Designing a minibinder against an Isoptericola ATPase domain

How can a small protein cover a greasy surface that is surrounded by charge? That is the problem at this site on an ATP-binding region ATPase domain protein from Isoptericola, where helices display leucine, isoleucine and phenylalanine among acidic and basic side chains. All structures and changes in binding described here are computed, not measured.

The target, possibly one domain of a larger protein: MTLLEAAPPAELTEVEAWTVCGVDDVAHVRARLEDALAAAPGGRVLDAKARDRIILVASELATNAVRHGSQPVTLRLLGHGSTFVVDVVDHRPDAPPVVGTAGAGTGGFGLILAARAAKGLGWFRAQGAKHVWAQFA

The starting binder, 74 residues long: RSEEELLAAMRRAIERLRSYFGGPTTPRIRRARRGDRLYFVAVVRTGGMLFVITLDEDGDLDIEIYDDDDAELQ

Predicted complex (target, then binder):
């Protein structure tokens, strides 16, 4: 299973971005993402389920980037209207994301979750970085 | 691959999901057979979602996600 190689929709603008320095940092960045969604223009129309899906997927993608990509790792929230994208940037562009199978501790678990929870899932390379992104609404 | 290894992998998947939003109950892992092949199933309720996790004896994991507050829960 191969993720779509494409950029997210061009109309989206960055709401906020956070550096993710390690797996321990993901919980802190998750809390900031929760606050950013609550404060964002379109975020007020998200019900709790929709917010939780975004937070779950963002956390999994960030964890993948920290464990299997290269620092610096950045989590970006993009938005336009009620559409949001979580974009996770790492610096290992030559390691395409793999929706993996099986086994404890594989990097594919987070991508399986993202594929099931998001409306769209893709990746692209830009300026020495790899972006893995998930779209909601 | 041993049943013990598969159960441990399933427990890790369950705990990873529950770590995000918590939940009041620990999901049960159910074993099932299709012919002579073993697989495990667990249902995890967290974050307003219902996750159905399957793990077969080859170690292949799949997840389905449903809305927990749908009419099917009544």
């Amino acid at each position: 299973m191969t993720l779509l190689e494409a950029a997210p929709p061009a109309e989206l603008t960055e709401v906020e971005a956070w550096t993710v320095c390690g797996v321990d940092d993901v919980a802190h960045v998750r809390a900031r993402l929760e606050d950013a969604l609550a404060a964002a223009p379109g975020g007020r129309v998200l019900d709790a389920k929709a917010r939780d899906r975004i937070i779950l997927v963002a956390s999994e993608l960030a964890t993948n980037a920290v464990r299997h990509g290269s620092q610096p790792v950045t989590l970006r929230l993009l938005g336009h209207g009620s559409t949001f994208v979580v974009d996770v940037v790492d610096h290992r562009p030559d390691a395409p994301p793999v929706v993996g199978t099986a086994g404890a501790g594989t990097g594919g678990f987070g991508l399986i979750l993202a594929a099931r929870a998001a409306k769209g899932l893709g990746w692209f390379r830009a300026q020495g970085a790899k972006h893995v992104w998930a779209q909601f609404a | 691959r041993s049943e013990e290894e598969l159960l441990a992998a399933m427990r890790r998947a369950i705990e990873r999901l529950r770590s995000y939003f918590g939940g009041p109950t620990t999901p049960r892992i159910r074993r099932a057979r299709r012919g002579d092949r073993l697989y495990f199933v667990a249902v995890v309720r967290t974050g307003g979602m219902l996750f159905v996790i399957t793990l077969d004896e080859d170690g292949d994991l799949d997840i389905e996600i449903y809305d927990d507050d749908d009419a099917e829960l009544q």

The binder faces the site with its first helix and its third and fourth strands. Each round makes substitutions in the parent, the best design so far.

1. What do R16K and Y20K do together? The binder's Arg16 forms a salt bridge with target Glu60, while Tyr20 hydrogen-bonds to that glutamate and lies against target Arg30, Leu56 and Ser59. The pair is predicted to weaken binding greatly, and no reliable complex emerges. Lysines could still pair with Glu60, but probably replace the broad guanidinium group and aromatic ring poorly.

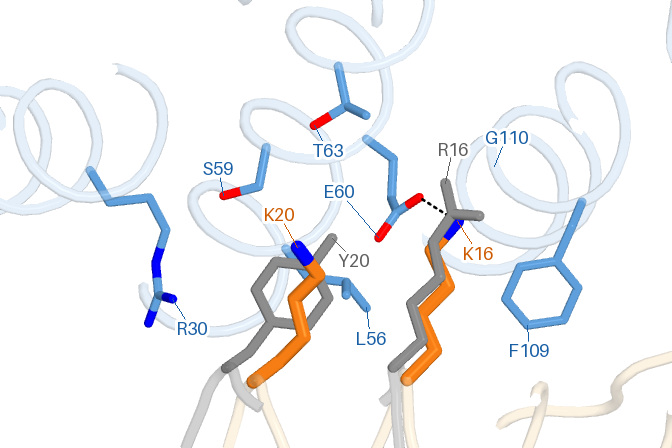
Y20K and R16K near target Arg30, Leu56, Glu60 and Phe109, with old side chains gray, new ones orange and target residues blue. Here and below, any dashes link polar atoms that lie close in one sampled model; the text goes by what most predictions agree on, which may be fewer bonds.

2. How does the parent take S19Y, Y20H, D60L and I63D? Binder Ser19 and Asp60 only graze the target, Tyr20 bonds to target Glu60, and Ile63 nestles against target Phe109, Ile112 and Leu113. By the model, this variant is far less likely to bind, and its placement is uncertain. Burying aspartate among nonpolar residues is a plausible cause, though four substitutions share the result.

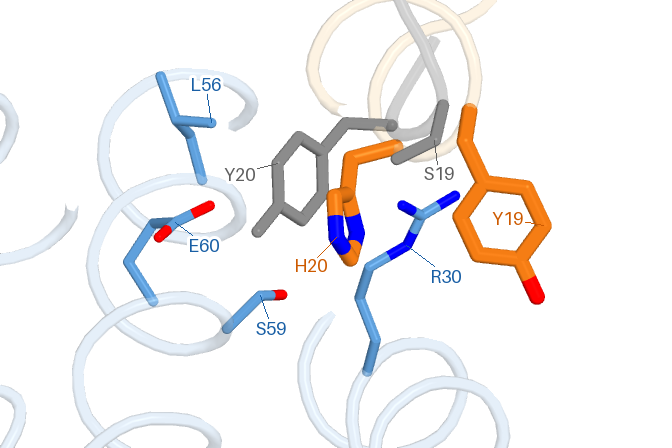
Y20H and S19Y, laid onto the parent's pose, near target Arg30, Leu56 and Glu60.

3. What follows from A9D, L17Q, L61V and D69L? Binder Ala9 hardly reaches the target, Leu17 and Leu61 both touch target Phe109, and Asp69 pairs with target Lys49. The set is predicted to be very damaging, leaving no dependable binding arrangement. A polar glutamine on the greasy patch and a forfeited salt bridge could both contribute.

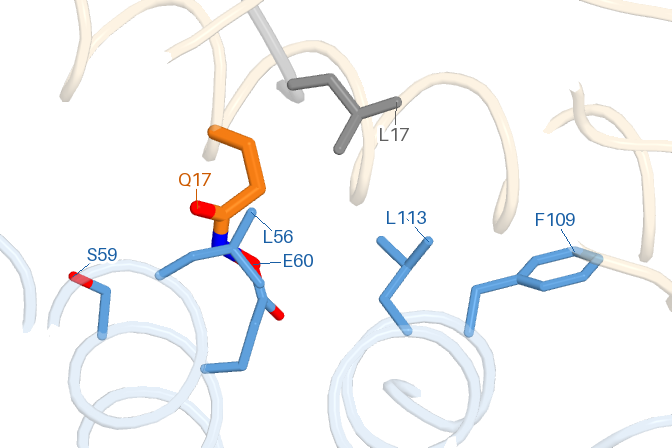
L17Q near target Leu56, Phe109 and Leu113.

4. What about R12A, A13L, R16H and Y20H? Binder Arg12 brushes the target, Ala13 touches target Phe109, and Arg16 and Tyr20 engage target Glu60, with Arg16 also near target Arg67. The variant is predicted to bind more tightly and becomes the parent. Ala12 makes no steady contact, Leu13 meets Phe109, and both histidines hydrogen-bond to Glu60. More nonpolar surface and less repulsion from Arg67 may help, but neither is tested alone. Y20H evidently need not cause the loss seen in round 2.

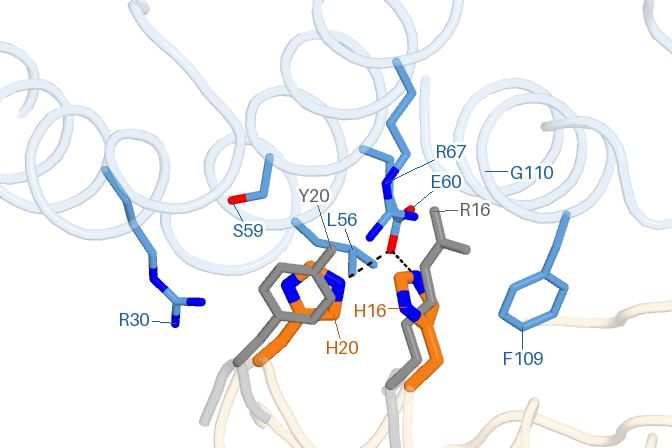
Y20H and R16H near target Arg30, Glu60, Arg67 and Phe109.

5. Where do A9Q and F21Y lead? Binder Ala9 has no steady partner, whereas Phe21 rests on target Asp52, Ile55 and Leu56. Binding is predicted to weaken, so the parent stays. Gln9 and Tyr21 each hydrogen-bond to the target backbone, but the ring leaves Asp52 and Ile55 for Arg30. The new bonds may not repay that lost packing.

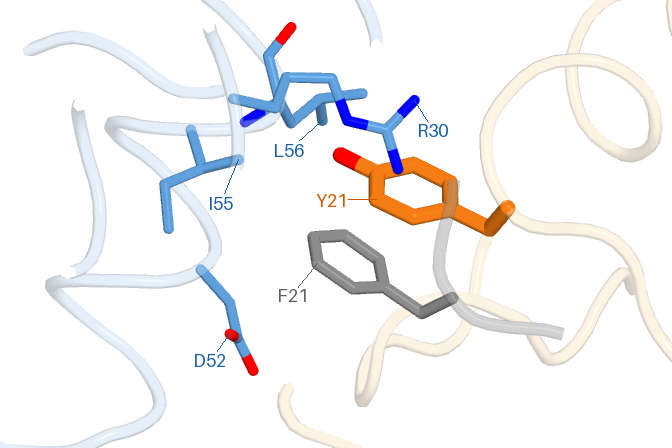
F21Y near target Arg30, Asp52, Ile55 and Leu56.

6. How do L13W and H20R fare? Binder Leu13 leans on target Phe109, and His20 bonds to target Glu60 and, through a backbone hydrogen bond, Arg30. The pair is predicted to weaken binding sharply, with no trustworthy complex. Tryptophan may crowd Phe109, while arginine would bring a long, positive side chain close to Arg30.

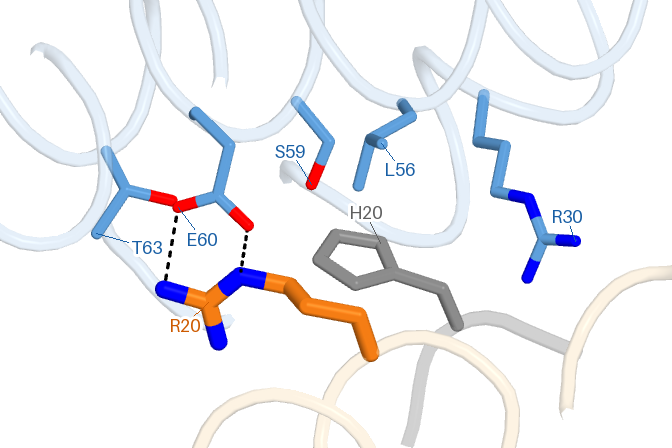
H20R near target Arg30, Leu56 and Glu60.

7. What happens when F21L and L61F swap aromatic and aliphatic side chains? Binder Phe21 spans target Asp52, Ile55 and Leu56, and Leu61 touches target Phe109. This design is predicted to bind more weakly. Leu21 reaches only Leu56, and Phe61 contacts target Ala102 instead of Phe109, suggesting thinner coverage of the nonpolar patch at both ends.

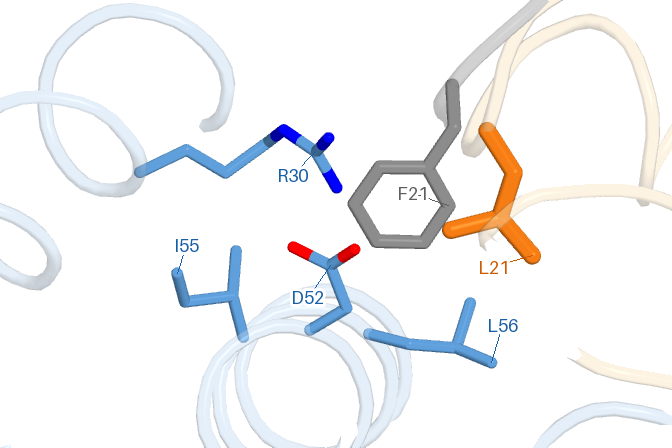
F21L near target Asp52, Ile55 and Leu56.

8. What is the effect of L17M and I65V? Binder Leu17 contacts target Leu113, and Ile65 covers target Arg116 and Ala117. The model makes this variant less likely to bind. Met17 adds contacts with target Leu56 and Phe109, but Val65 loses Ala117. The shorter valine may leave a gap, or the flexible methionine may be costly to hold still.

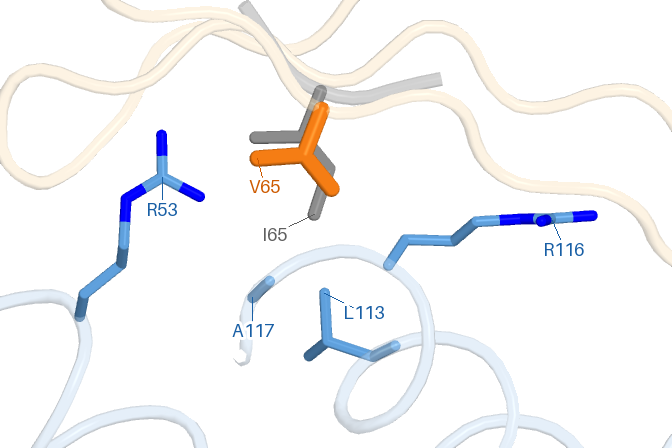
I65V near target Arg116 and Ala117.

9. How does the interface respond to H16R and I63E? Binder His16 bonds to target Glu60, and Ile63 sits against target Phe109, Ile112 and Leu113. The combination is predicted to be severely damaging, and the binder finds no convincing position. Since the starting design accommodates Arg16, suspicion falls on the buried acid at 63, as in round 2.

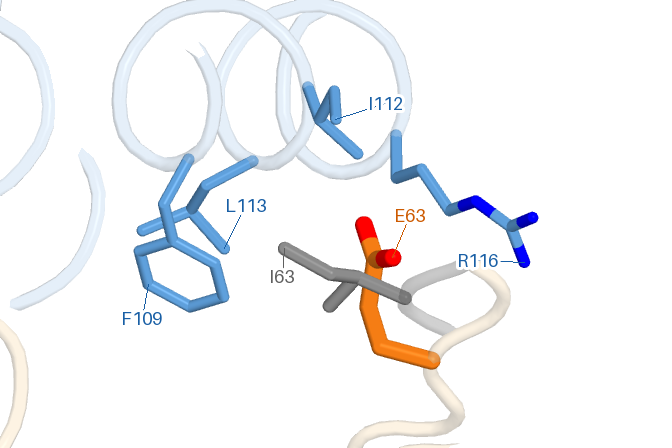
I63E near target Phe109, Ile112, Leu113 and Arg116.

10. What comes of H16Y and M49H? Binder His16 lies against target Glu60 and Phe109, while Met49 stretches across target Asp52, Arg53 and Leu56. The variant is predicted to bind far more weakly, without a reliable arrangement. Tyrosine may overfill the space by Glu60, or histidine may lack methionine's pliability, but the contacts cannot settle this.

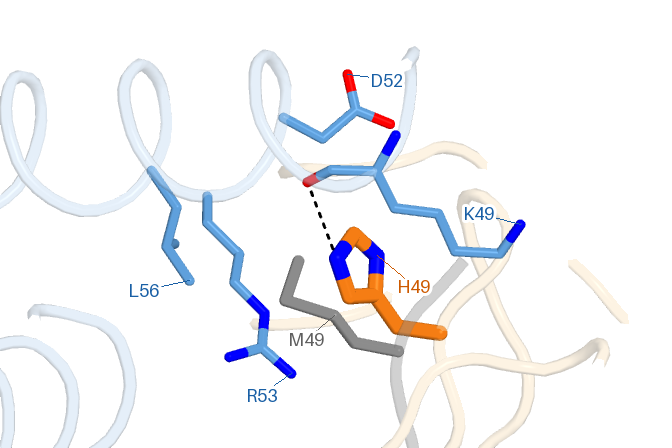
M49H near target Asp52, Arg53 and Leu56.

11. What do L61P and I63V bring to the fourth strand? Both original residues touch target Phe109, and Ile63 also meets target Ile112 and Leu113 and makes a backbone hydrogen bond to Arg116. The pair is predicted to strengthen binding and is carried forward. Those contacts survive, Val63 adds packing against Arg116, and binder Ile53 reaches Phe109. Compact nonpolar side chains may let the sheet settle closer, and proline may stiffen the strand.

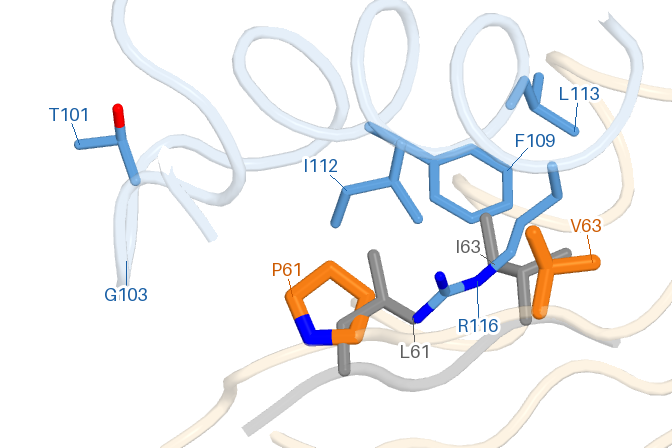
I63V and L61P near target Phe109, Ile112, Leu113 and Arg116.

12. Do F21H and D62E matter? Binder Phe21 touches target Asp52 and Leu56, and Asp62 pairs with target Arg116. They are predicted to be tolerated, with no clear gain, so the parent stands. His21 keeps Leu56 and hydrogen-bonds to target Arg30. Glu62 loses the salt bridge, but binder Glu64 takes it over, so gains and losses apparently cancel.

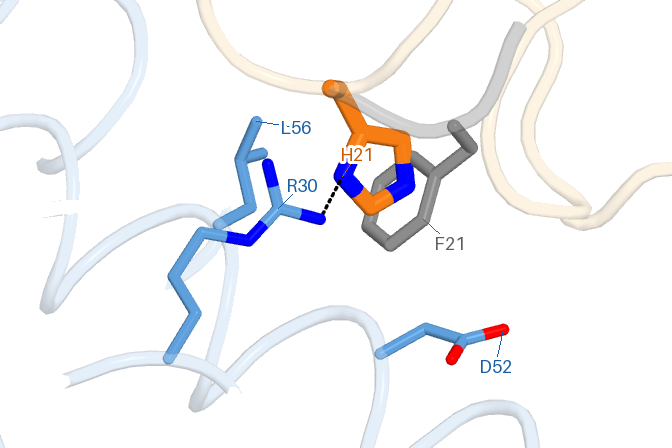
F21H near target Arg30, Asp52 and Leu56.

13. And R1M with D60Y? Binder Arg1 skims target Gly103, and Asp60 touches target Ala102. Predicted binding is essentially unchanged, and neither substitution is kept. Met1 remains marginal and Tyr60 rests on target Thr101, suggesting that this loop offers little extra grip.

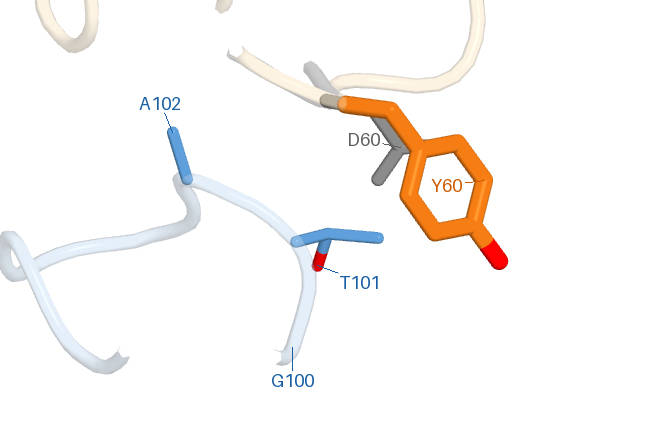
D60Y near target Thr101 and Ala102.

14. What results from H20Q, G48M, F51Q and I65W? Binder His20 bonds to target Arg30 and Glu60, Gly48 grazes Lys49, Phe51 covers Leu56 and Leu113, and Ile65 meets Arg116 and Ala117. The set is predicted to weaken binding greatly. Met48 and Trp65 find new contacts, but Gln20 trades Glu60 for target Thr63, and Gln51 scarcely reaches the two leucines. Losing central packing and the Glu60 bond probably outweighs the additions.

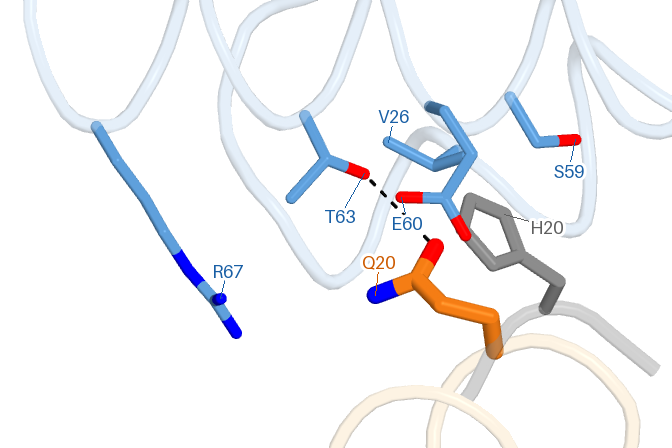
H20Q, with the parent laid onto the new pose, near target Ser59, Glu60 and Thr63.

15. How do A9Q and L17V play out? Binder Ala9 has no lasting contact, and Leu17 touches target Leu113. The substitutions are predicted to be advantageous, giving a new parent. Gln9 still has no steady partner, while Val17 touches both Phe109 and Leu113 on the target. A snugger fit of the compact valine is the likelier explanation, though glutamine could contribute indirectly.

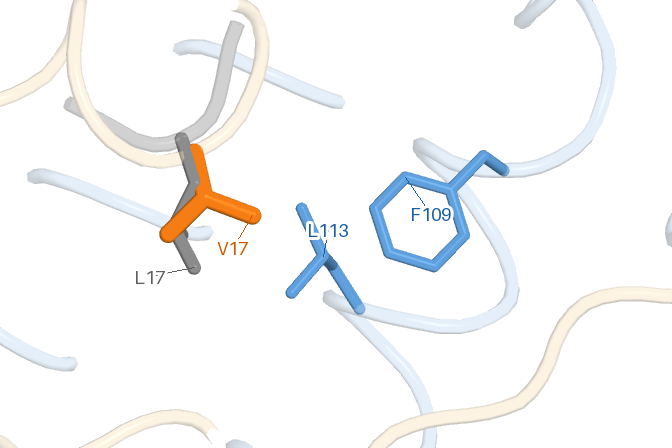
L17V near target Phe109 and Leu113.

16. What do P61G, D62E, I65L and D67E change? Binder Pro61 touches target Phe109, Asp62 pairs with Arg116, Ile65 covers Arg116 and Ala117, and Asp67 rests on Lys49. The variant is predicted to bind more weakly. Glu62 and Leu65 keep their predecessors' contacts, but Glu67 hardly touches the target, and Gly61 exchanges Phe109 for a backbone bond to target Thr101. Lost packing and a floppier strand may be responsible.

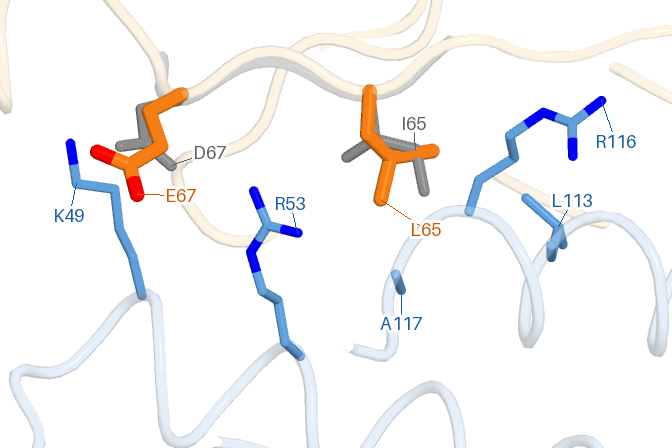
I65L and D67E near target Lys49, Arg53, Arg116 and Ala117.

17. How does the design respond to M49E and Y66H? Binder Met49 lies against target Asp52, and Tyr66 has no steady contact. By the model, it is about as likely to bind as the parent, which is retained. His66 stays uninvolved, and Glu49 forms a salt bridge with target Arg53. Binder Val17 loses target Leu113, perhaps offsetting that gain.

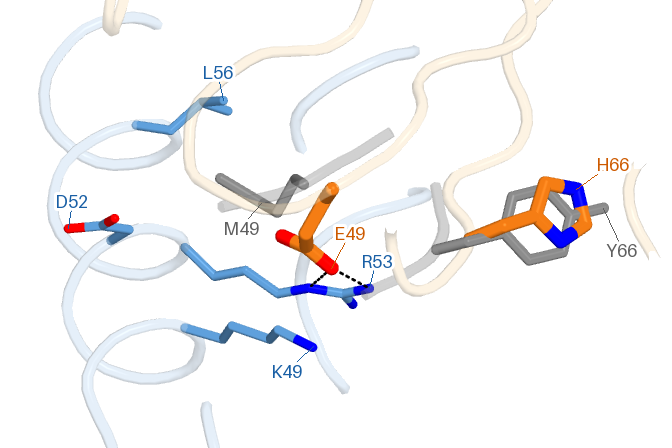
M49E and Y66H near target Lys49, Asp52 and Arg53.

18. What if M49E comes with D60N? Binder Met49 again starts on target Asp52, while Asp60 grazes target Thr101. The pair is predicted to be neutral and is not adopted. Asn60 remains peripheral, Glu49 again pairs with Arg53, and Val17 again loses Leu113. An exposed salt bridge probably gains little over contact with water.

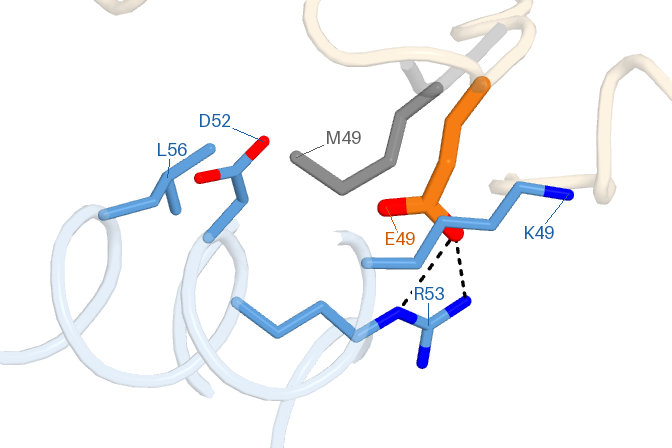
M49E near target Lys49, Asp52 and Arg53.

The best design overall comes from round 15 and carries A9Q, R12A, A13L, R16H, L17V, Y20H, L61P and I63V. It is predicted to bind far more tightly than the start, with a confidently modelled interface.

Its sequence: RSEEELLAQMRALIEHVRSHFGGPTTPRIRRARRGDRLYFVAVVRTGGMLFVITLDEDGDPDVEIYDDDDAELQ

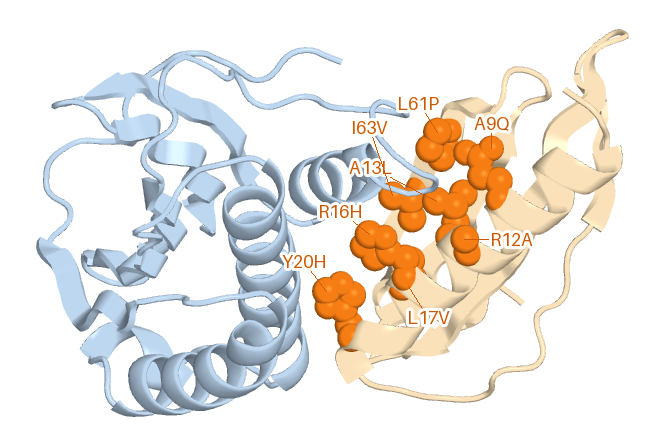
The final complex, with the target pale blue, the binder pale orange and side chains that differ from the start as orange spheres.

What does this target want? The predictions favor close nonpolar coverage of its Leu56, Phe109 and Leu113, supplied by binder Leu13, Val17, Phe21, Phe51, Pro61 and Val63, with Ile65 covering target Ala117. Compact side chains suit 17, 61 and 63, and a ring suits 21, where histidine is also tolerated. Beside this patch, the predictions favor histidines at binder positions 16 and 20 that hydrogen-bond to target Glu60. At the rim, binder Asp62 and Asp69 answer target Arg116 and Lys49, while an extra salt bridge from position 49 brings no clear benefit.

The predictions disfavor designs with acids at binder position 63, glutamine at 17 or 51, long positive side chains at 20, or large aromatics at 13 and 16. Because substitutions come in groups, these preferences are inferences about combinations rather than verdicts on single residues.